Mutating a minibinder against a DUF4426 protein

The target was a DUF4426 domain-containing protein from Kangiellaceae.

Target sequence: MHTRISTLIYSLTTVASLLFGLQSNTAVAAEKKVGDYIIYYNAFNSSFLQPDIASNYKIPRSGLTAVLNVSIHKDGEPTKQPAVPANVQGKVTNNLSQFSQLAFKEIKEEKAIYYIADFQFRPEEETDIEFTIKVPGMDRPETISFKQKFYAE

Starting minibinder: QNIEGTLRFAQVSLDEILEMKSPKAKRKISLIILAILLQAAYDGGPKETADFIAKMKKIAKENA

Modelled complex:
Amino acid sequence: MHTRISTLIYSLTTVASLLFGLQSNTAVAAEKKVGDYIIYYNAFNSSFLQPDIASNYKIPRSGLTAVLNVSIHKDGEPTKQPAVPANVQGKVTNNLSQFSQLAFKEIKEEKAIYYIADFQFRPEEETDIEFTIKVPGMDRPETISFKQKFYAE
Amino acid sequence: QNIEGTLRFAQVSLDEILEMKSPKAKRKISLIILAILLQAAYDGGPKETADFIAKMKKIAKENA
């Protein structure tokens, strides 16, 4: 257990080091500061999830299903950014103007809080992703939009 | 492509993971973060990173 968790954590740092050396050529997850909060959002192909994790959250693992992960944190230094709960709603739209509403599930593991939703994508075509966040204490909801291209796996 | 936000999220998440007391919680969150990072690597250069991605998926399986 201890050794296997350490190997997994080392894998995170190893992948992060690789990313540091790559040139950017596509839209990838970003952060956005909104008032006293930072919103992190990352979309990925469901095939990158281990099967038991996908099953646990009822996410279909397929080469045509992607996952949006949203996490809201109070702004601060990286060791002082506690996660906060929020209301998250959204939709995805393809190049044919067909859209699907996102059904977010809350993942809460100790202090970590994520909002995840899965959606189908058309390979090698941009998907328009839009989501709205409301944290208690915000004056108004914040809407974030971005485009991302996914490939069949 | 702006990967700085993804890397900052990974840093914040690593701090949360290291403070977790439950091995199951550590594993679940670590595997979600790994999936996010693998997608970012794939987007940065799928040909250059394919072998590395396959190795990381294998490590993740062994920790399942």

All structures, and every gain, loss or lack of change in binding, were computed rather than measured.

The first candidate, D43E, was predicted to be strongly deleterious relative to the starting design, the initial reference. In the binder's second helix, Asp43 had rested against target Val28, whereas the longer glutamate hydrogen-bonded to target Gln148. Binder Ile36 also lost target Asn69, but these changes hardly explained so large a penalty.

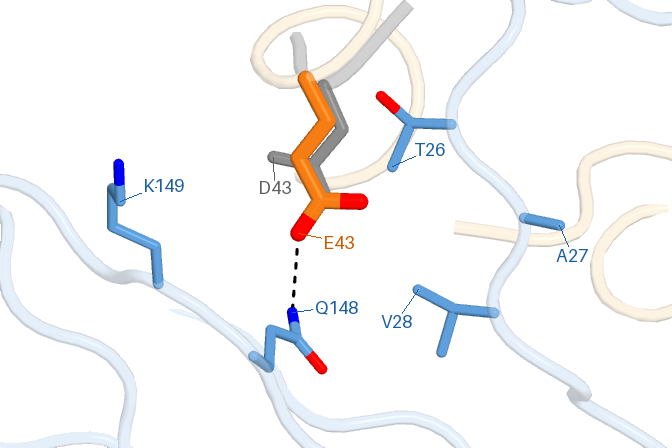
D43E near target Val28 and Gln148, with the old side chain gray, the new orange and target residues blue. Dashes in these pictures mark polar contacts in a single prediction; some don't hold up in repeat predictions, and the text doesn't count them.

E16D/I33L was predicted to be neutral. The shorter Asp16 in the first helix only grazed target Ala112, which glutamate had lain against. Leu33 in the second helix kept target Leu12 but lost Tyr114. These contacts seemed dispensable, or were offset by new ones, including a salt bridge from binder Glu19 to target Lys111.

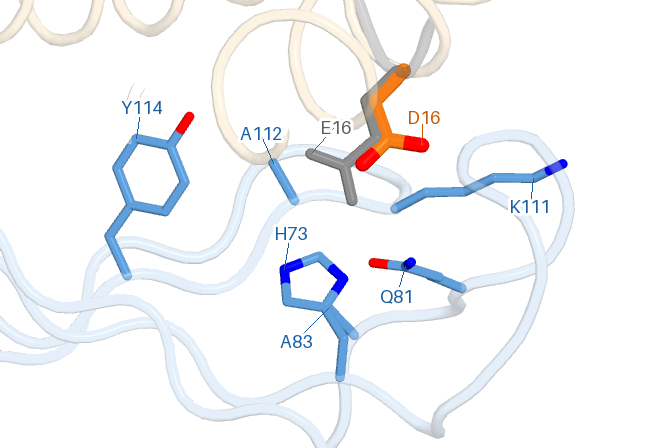
E16D beside target Lys111 and Ala112.

Predicted binding was also unchanged with I17M/P23L. Methionine preserved the hydrophobic contact with target Ile9, and Leu23, at the start of the second helix, reached target His2. Binder Thr6 lost its hydrogen bond to target Asn42.

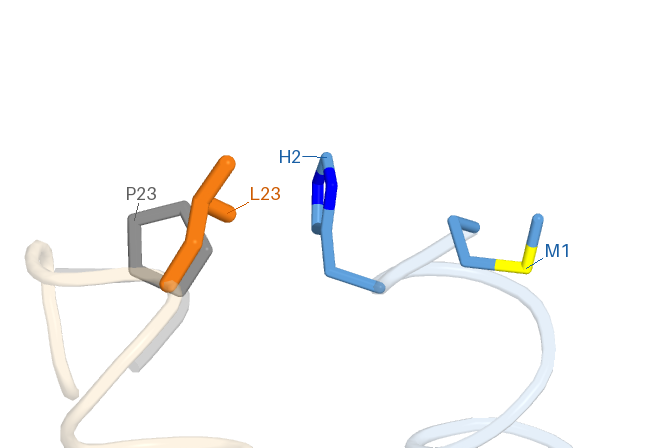
P23L near target Met1 and His2.

L14Y made no appreciable difference to predicted binding. Leu14 in the binder's first helix had only brushed target Ile9 and Thr13. The larger tyrosine settled against Ile9, but that contact apparently added little.

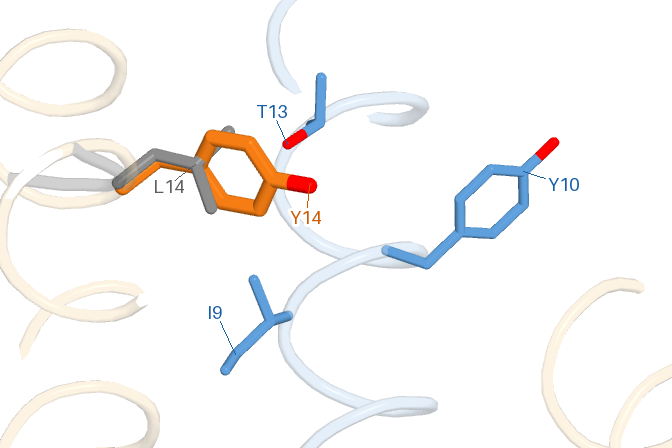
L14Y with target Ile9, Tyr10 and Thr13.

L7V, in the same helix, was predicted to be neutral too. Valine kept target Ala16 and exchanged Leu19 for Phe20, suggesting that a smaller hydrophobic side chain served equally well.

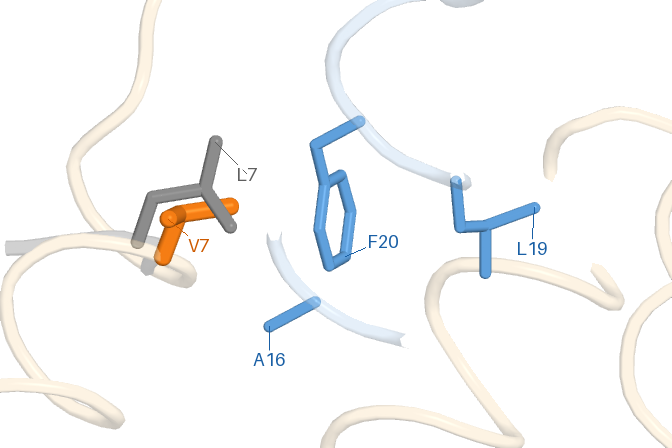
L7V among target Ala16, Leu19 and Phe20.

L31P was predicted to weaken binding greatly. Binder Leu31 had contacted target Leu8, Gln50 and Ile53, and with proline the complex could not be modelled reliably. Proline lacks a backbone amide hydrogen, so it probably disrupted the second helix, which supplied much of the interface.

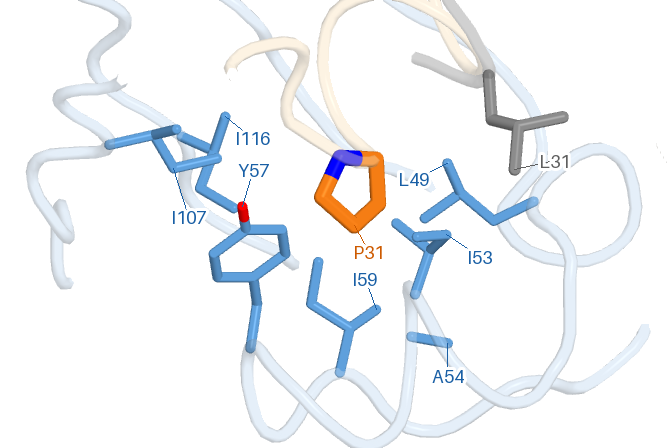
L31P laid onto the reference pose, near target Leu49 and Ile53.

For A35F/L38I, predicted binding was much weaker. Binder Ala35 had nestled against target Phe44, Phe48 and Leu49. Phenylalanine lost Phe44 and reached Gln50, Ile38 failed to keep leucine's contacts with target Val15 and Phe48, and the binder shifted. Crowding at position 35 was plausible, although neither mutation was tested alone.

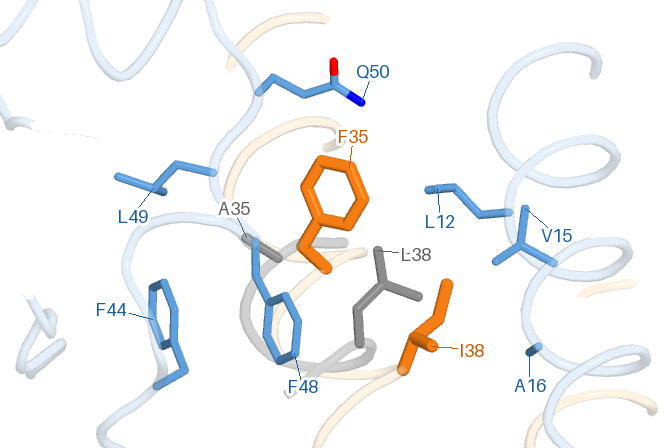
A35F/L38I near target Val15, Phe44, Phe48 and Leu49.

F9A/L31Q was predicted to be deleterious. Binder Phe9 had spanned Tyr40, Ser71 and Tyr114 on the target's strands, while alanine reached only Tyr40. Gln31 retained target Gln50 and Ile53 but lost Leu8. Both mutations removed hydrophobic surface, and either could have been responsible.

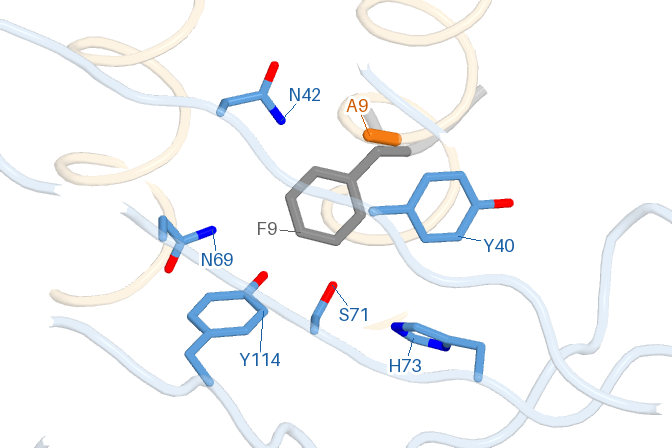
F9A facing target Tyr40, Ser71 and Tyr114.

E16P/R27L brought a large drop in predicted binding. No trustworthy arrangement of the complex emerged. Proline may have distorted the first helix where Glu16 had met target Ala112, and leucine could not reproduce the salt bridge from binder Arg27 to target Asp52.

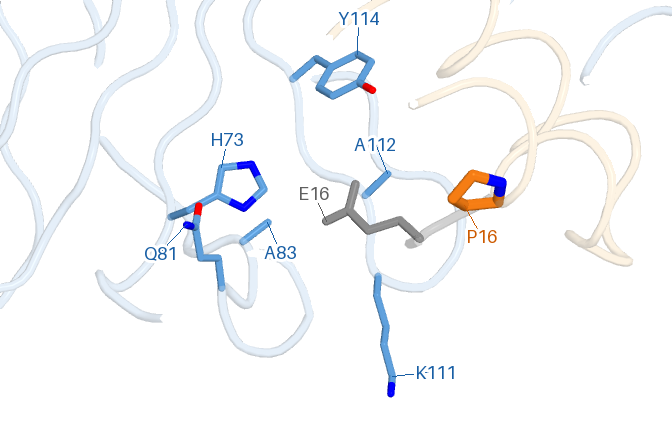
E16P laid onto the reference pose, near target Lys111 and Ala112.

The predicted effect of S22N/D43V was neutral. In the binder's loop, Asn22 kept the hydrogen bond to target Glu110, a backbone interaction that need not depend on the side chain. Val43 gave up target Val28 and found no lasting partner, suggesting that the D43E penalty had not come simply from losing aspartate.

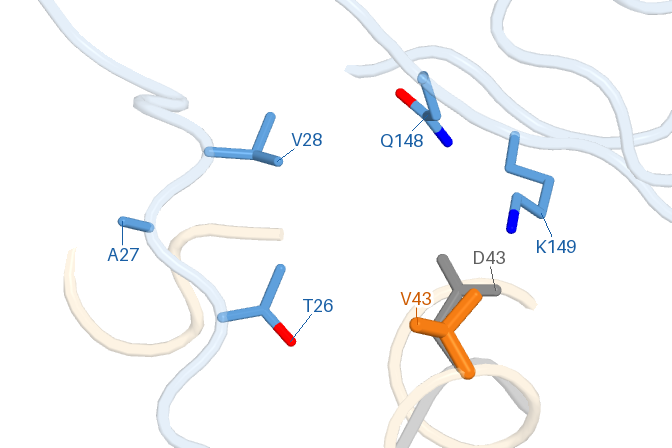
D43V near target Val28 and Gln148.

I29F/F52Y was predicted to strengthen binding and became the reference. In the second helix, Phe29 kept isoleucine's contacts with target Glu109, Ala112 and Tyr114 and extended to Ile107. Neighboring binder Lys28 gained target Ile107 and a hydrogen bond to Tyr57. Tyr52, in the third helix, kept target Leu18 but lost Thr14 and Val15. Fuller coverage by the ring at position 29 was an attractive explanation, but the pairing left the credit uncertain.

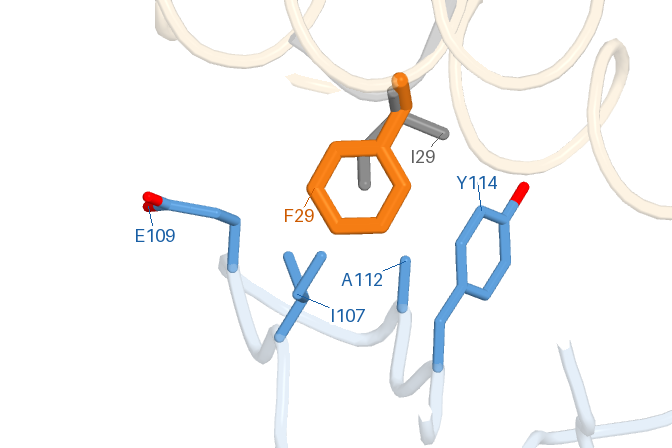
I29F against target Ile107, Glu109, Ala112 and Tyr114.

Y42R was predicted to be beneficial and was carried forward with I29F/F52Y as the new reference. Binder Tyr42 had leaned on target Phe48 and Glu153. Arginine gave up Phe48 but formed a salt bridge with Glu153, the last residue of the target chain. A positive charge apparently suited this acidic spot better than an aromatic ring.

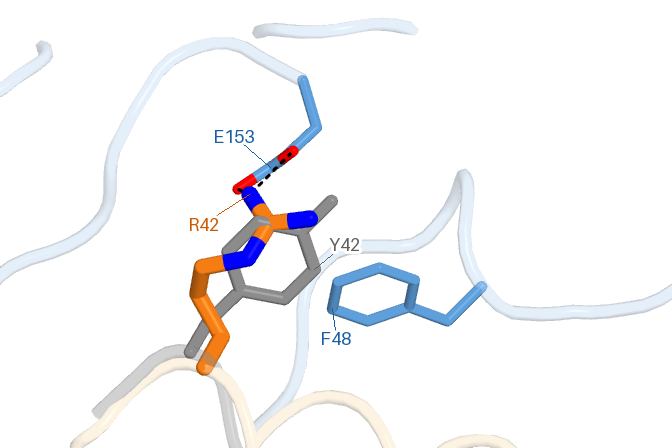
Y42R with target Phe48 and Glu153.

K21R/A35G left predicted binding about level with this reference. Arg21 preserved the loop's backbone hydrogen bond to target Glu110. Gly35 made only marginal contact with target Phe44 and Phe48 and lost Leu49. Alongside A35F/L38I, this suggested that the site accepted a smaller residue more readily than a bulky one.

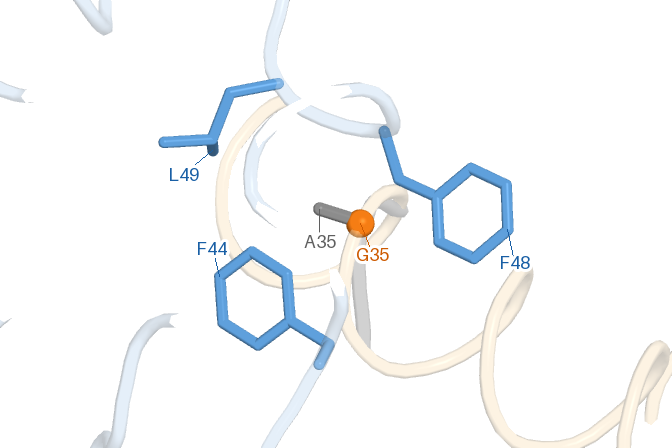
A35G beside target Phe44, Phe48 and Leu49.

With A25K/R42V, predicted binding was weaker. Binder Ala25 had simply touched target Glu109, whereas lysine formed salt bridges with Glu109 and Glu110. Val42 met target Phe48 but could not pair with Glu153, and binder Ser22 lost its backbone hydrogen bond to target Glu110. The result was consistent with Arg42 mattering, and showed that new salt bridges need not yield a net gain.

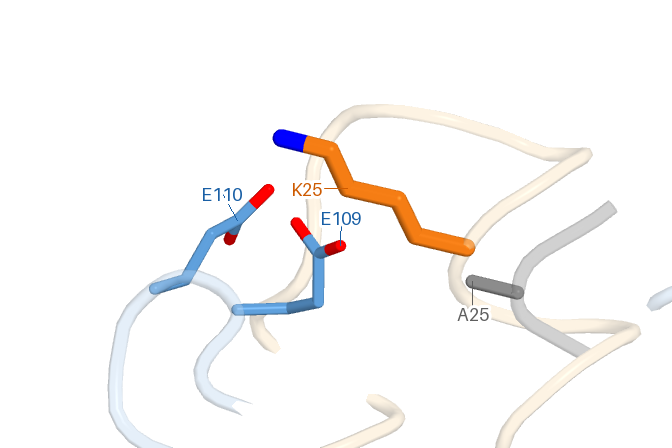
A25K near target Glu109 and Glu110, with the old binder laid onto the new pose.

I36V/D43N was predicted to be neutral. The shorter Val36 stayed against target Asn42 and Phe44 while losing Asn69, so a somewhat smaller hydrophobic residue appeared adequate. Asn43, like the aspartate in this reference, only skimmed target Gln148.

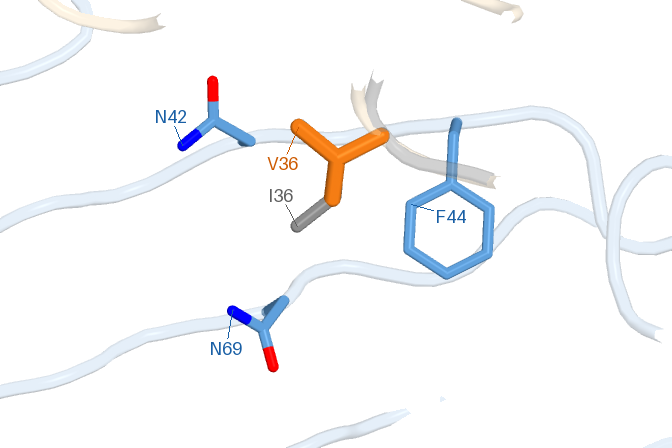
I36V facing target Asn42, Phe44 and Asn69.

K21L/Q39H was predicted to be highly deleterious. The binder could no longer be placed with confidence. Its Gln39 had lain against target Phe44 and Phe48 while hydrogen-bonding to the backbone of Asn45, a geometry that a rigid histidine ring might not match. Leucine could instead have disturbed the binder loop that bonded to target Glu110.

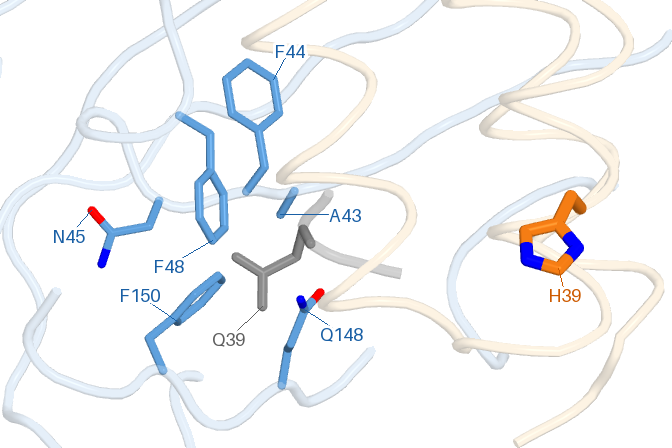
Q39H laid onto the reference pose, near target Phe44, Asn45 and Phe48.

A25N/L31F neither strengthened nor weakened predicted binding. Asn25 kept target Glu109 and added a hydrogen bond to Glu110, while binder Lys28 lost its packing against Glu109. Phe31 met target Gln50 and Ile53 just as leucine had, so there seemed to be room for a larger hydrophobic group.

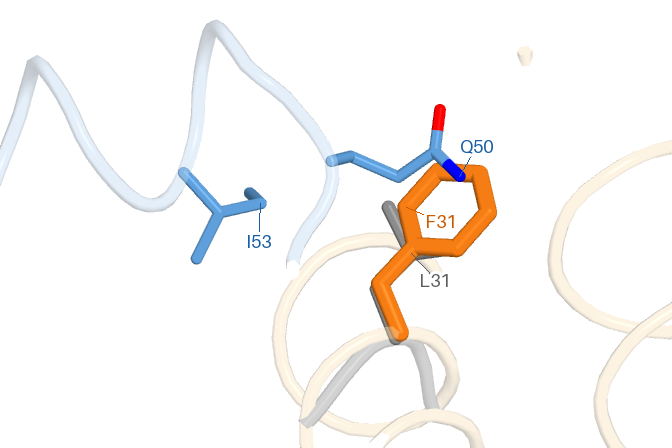
L31F against target Gln50 and Ile53.

L38K was predicted to be neutral. Like leucine, Lys38 lay against target Phe48, probably using the hydrocarbon portion of its long side chain.

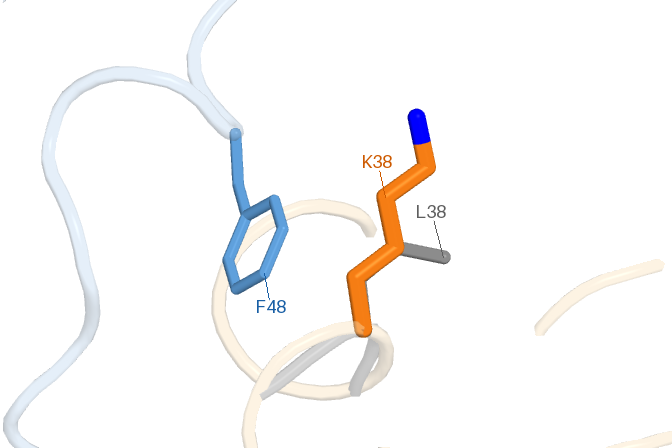
L38K beside target Phe48.

The best design overall was therefore I29F/Y42R/F52Y, with much stronger predicted binding than the starting design and a confidently modelled interface.

Final minibinder: QNIEGTLRFAQVSLDEILEMKSPKAKRKFSLIILAILLQAARDGGPKETADYIAKMKKIAKENA

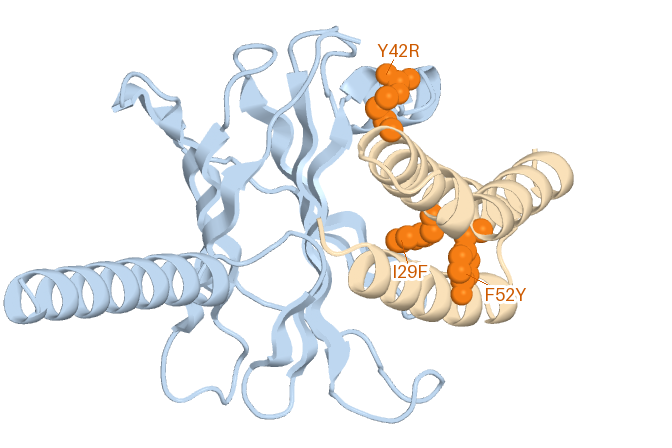
The final complex, with the target pale blue, the binder pale orange and the mutated side chains as orange spheres.

The predictions favored a binder whose second helix carried most of the interface, supported by the first. Aromatic residues at binder positions 9 and 29 covered the target surface around Tyr114, though neither was tested alone. Position 31 suited leucine or phenylalanine against target Ile53. Near target Phe44 and Phe48, the favored pattern was a small residue at 35, a branched hydrophobic one at 36, leucine or lysine at 38 and glutamine at 39.

Around this core, the best-supported gain was arginine at binder position 42, opposite target Glu153. Binder Arg27 and Lys28 also paired with target Asp52 and Glu109, while loop positions 21 and 22 held target Glu110 through backbone hydrogen bonds. The predictions argued against proline within the contacting helices and glutamate at 43. On the less certain evidence of paired mutations, they also disfavored bulk at 35 and the loss of Phe9, Arg27, Gln39 or Arg42.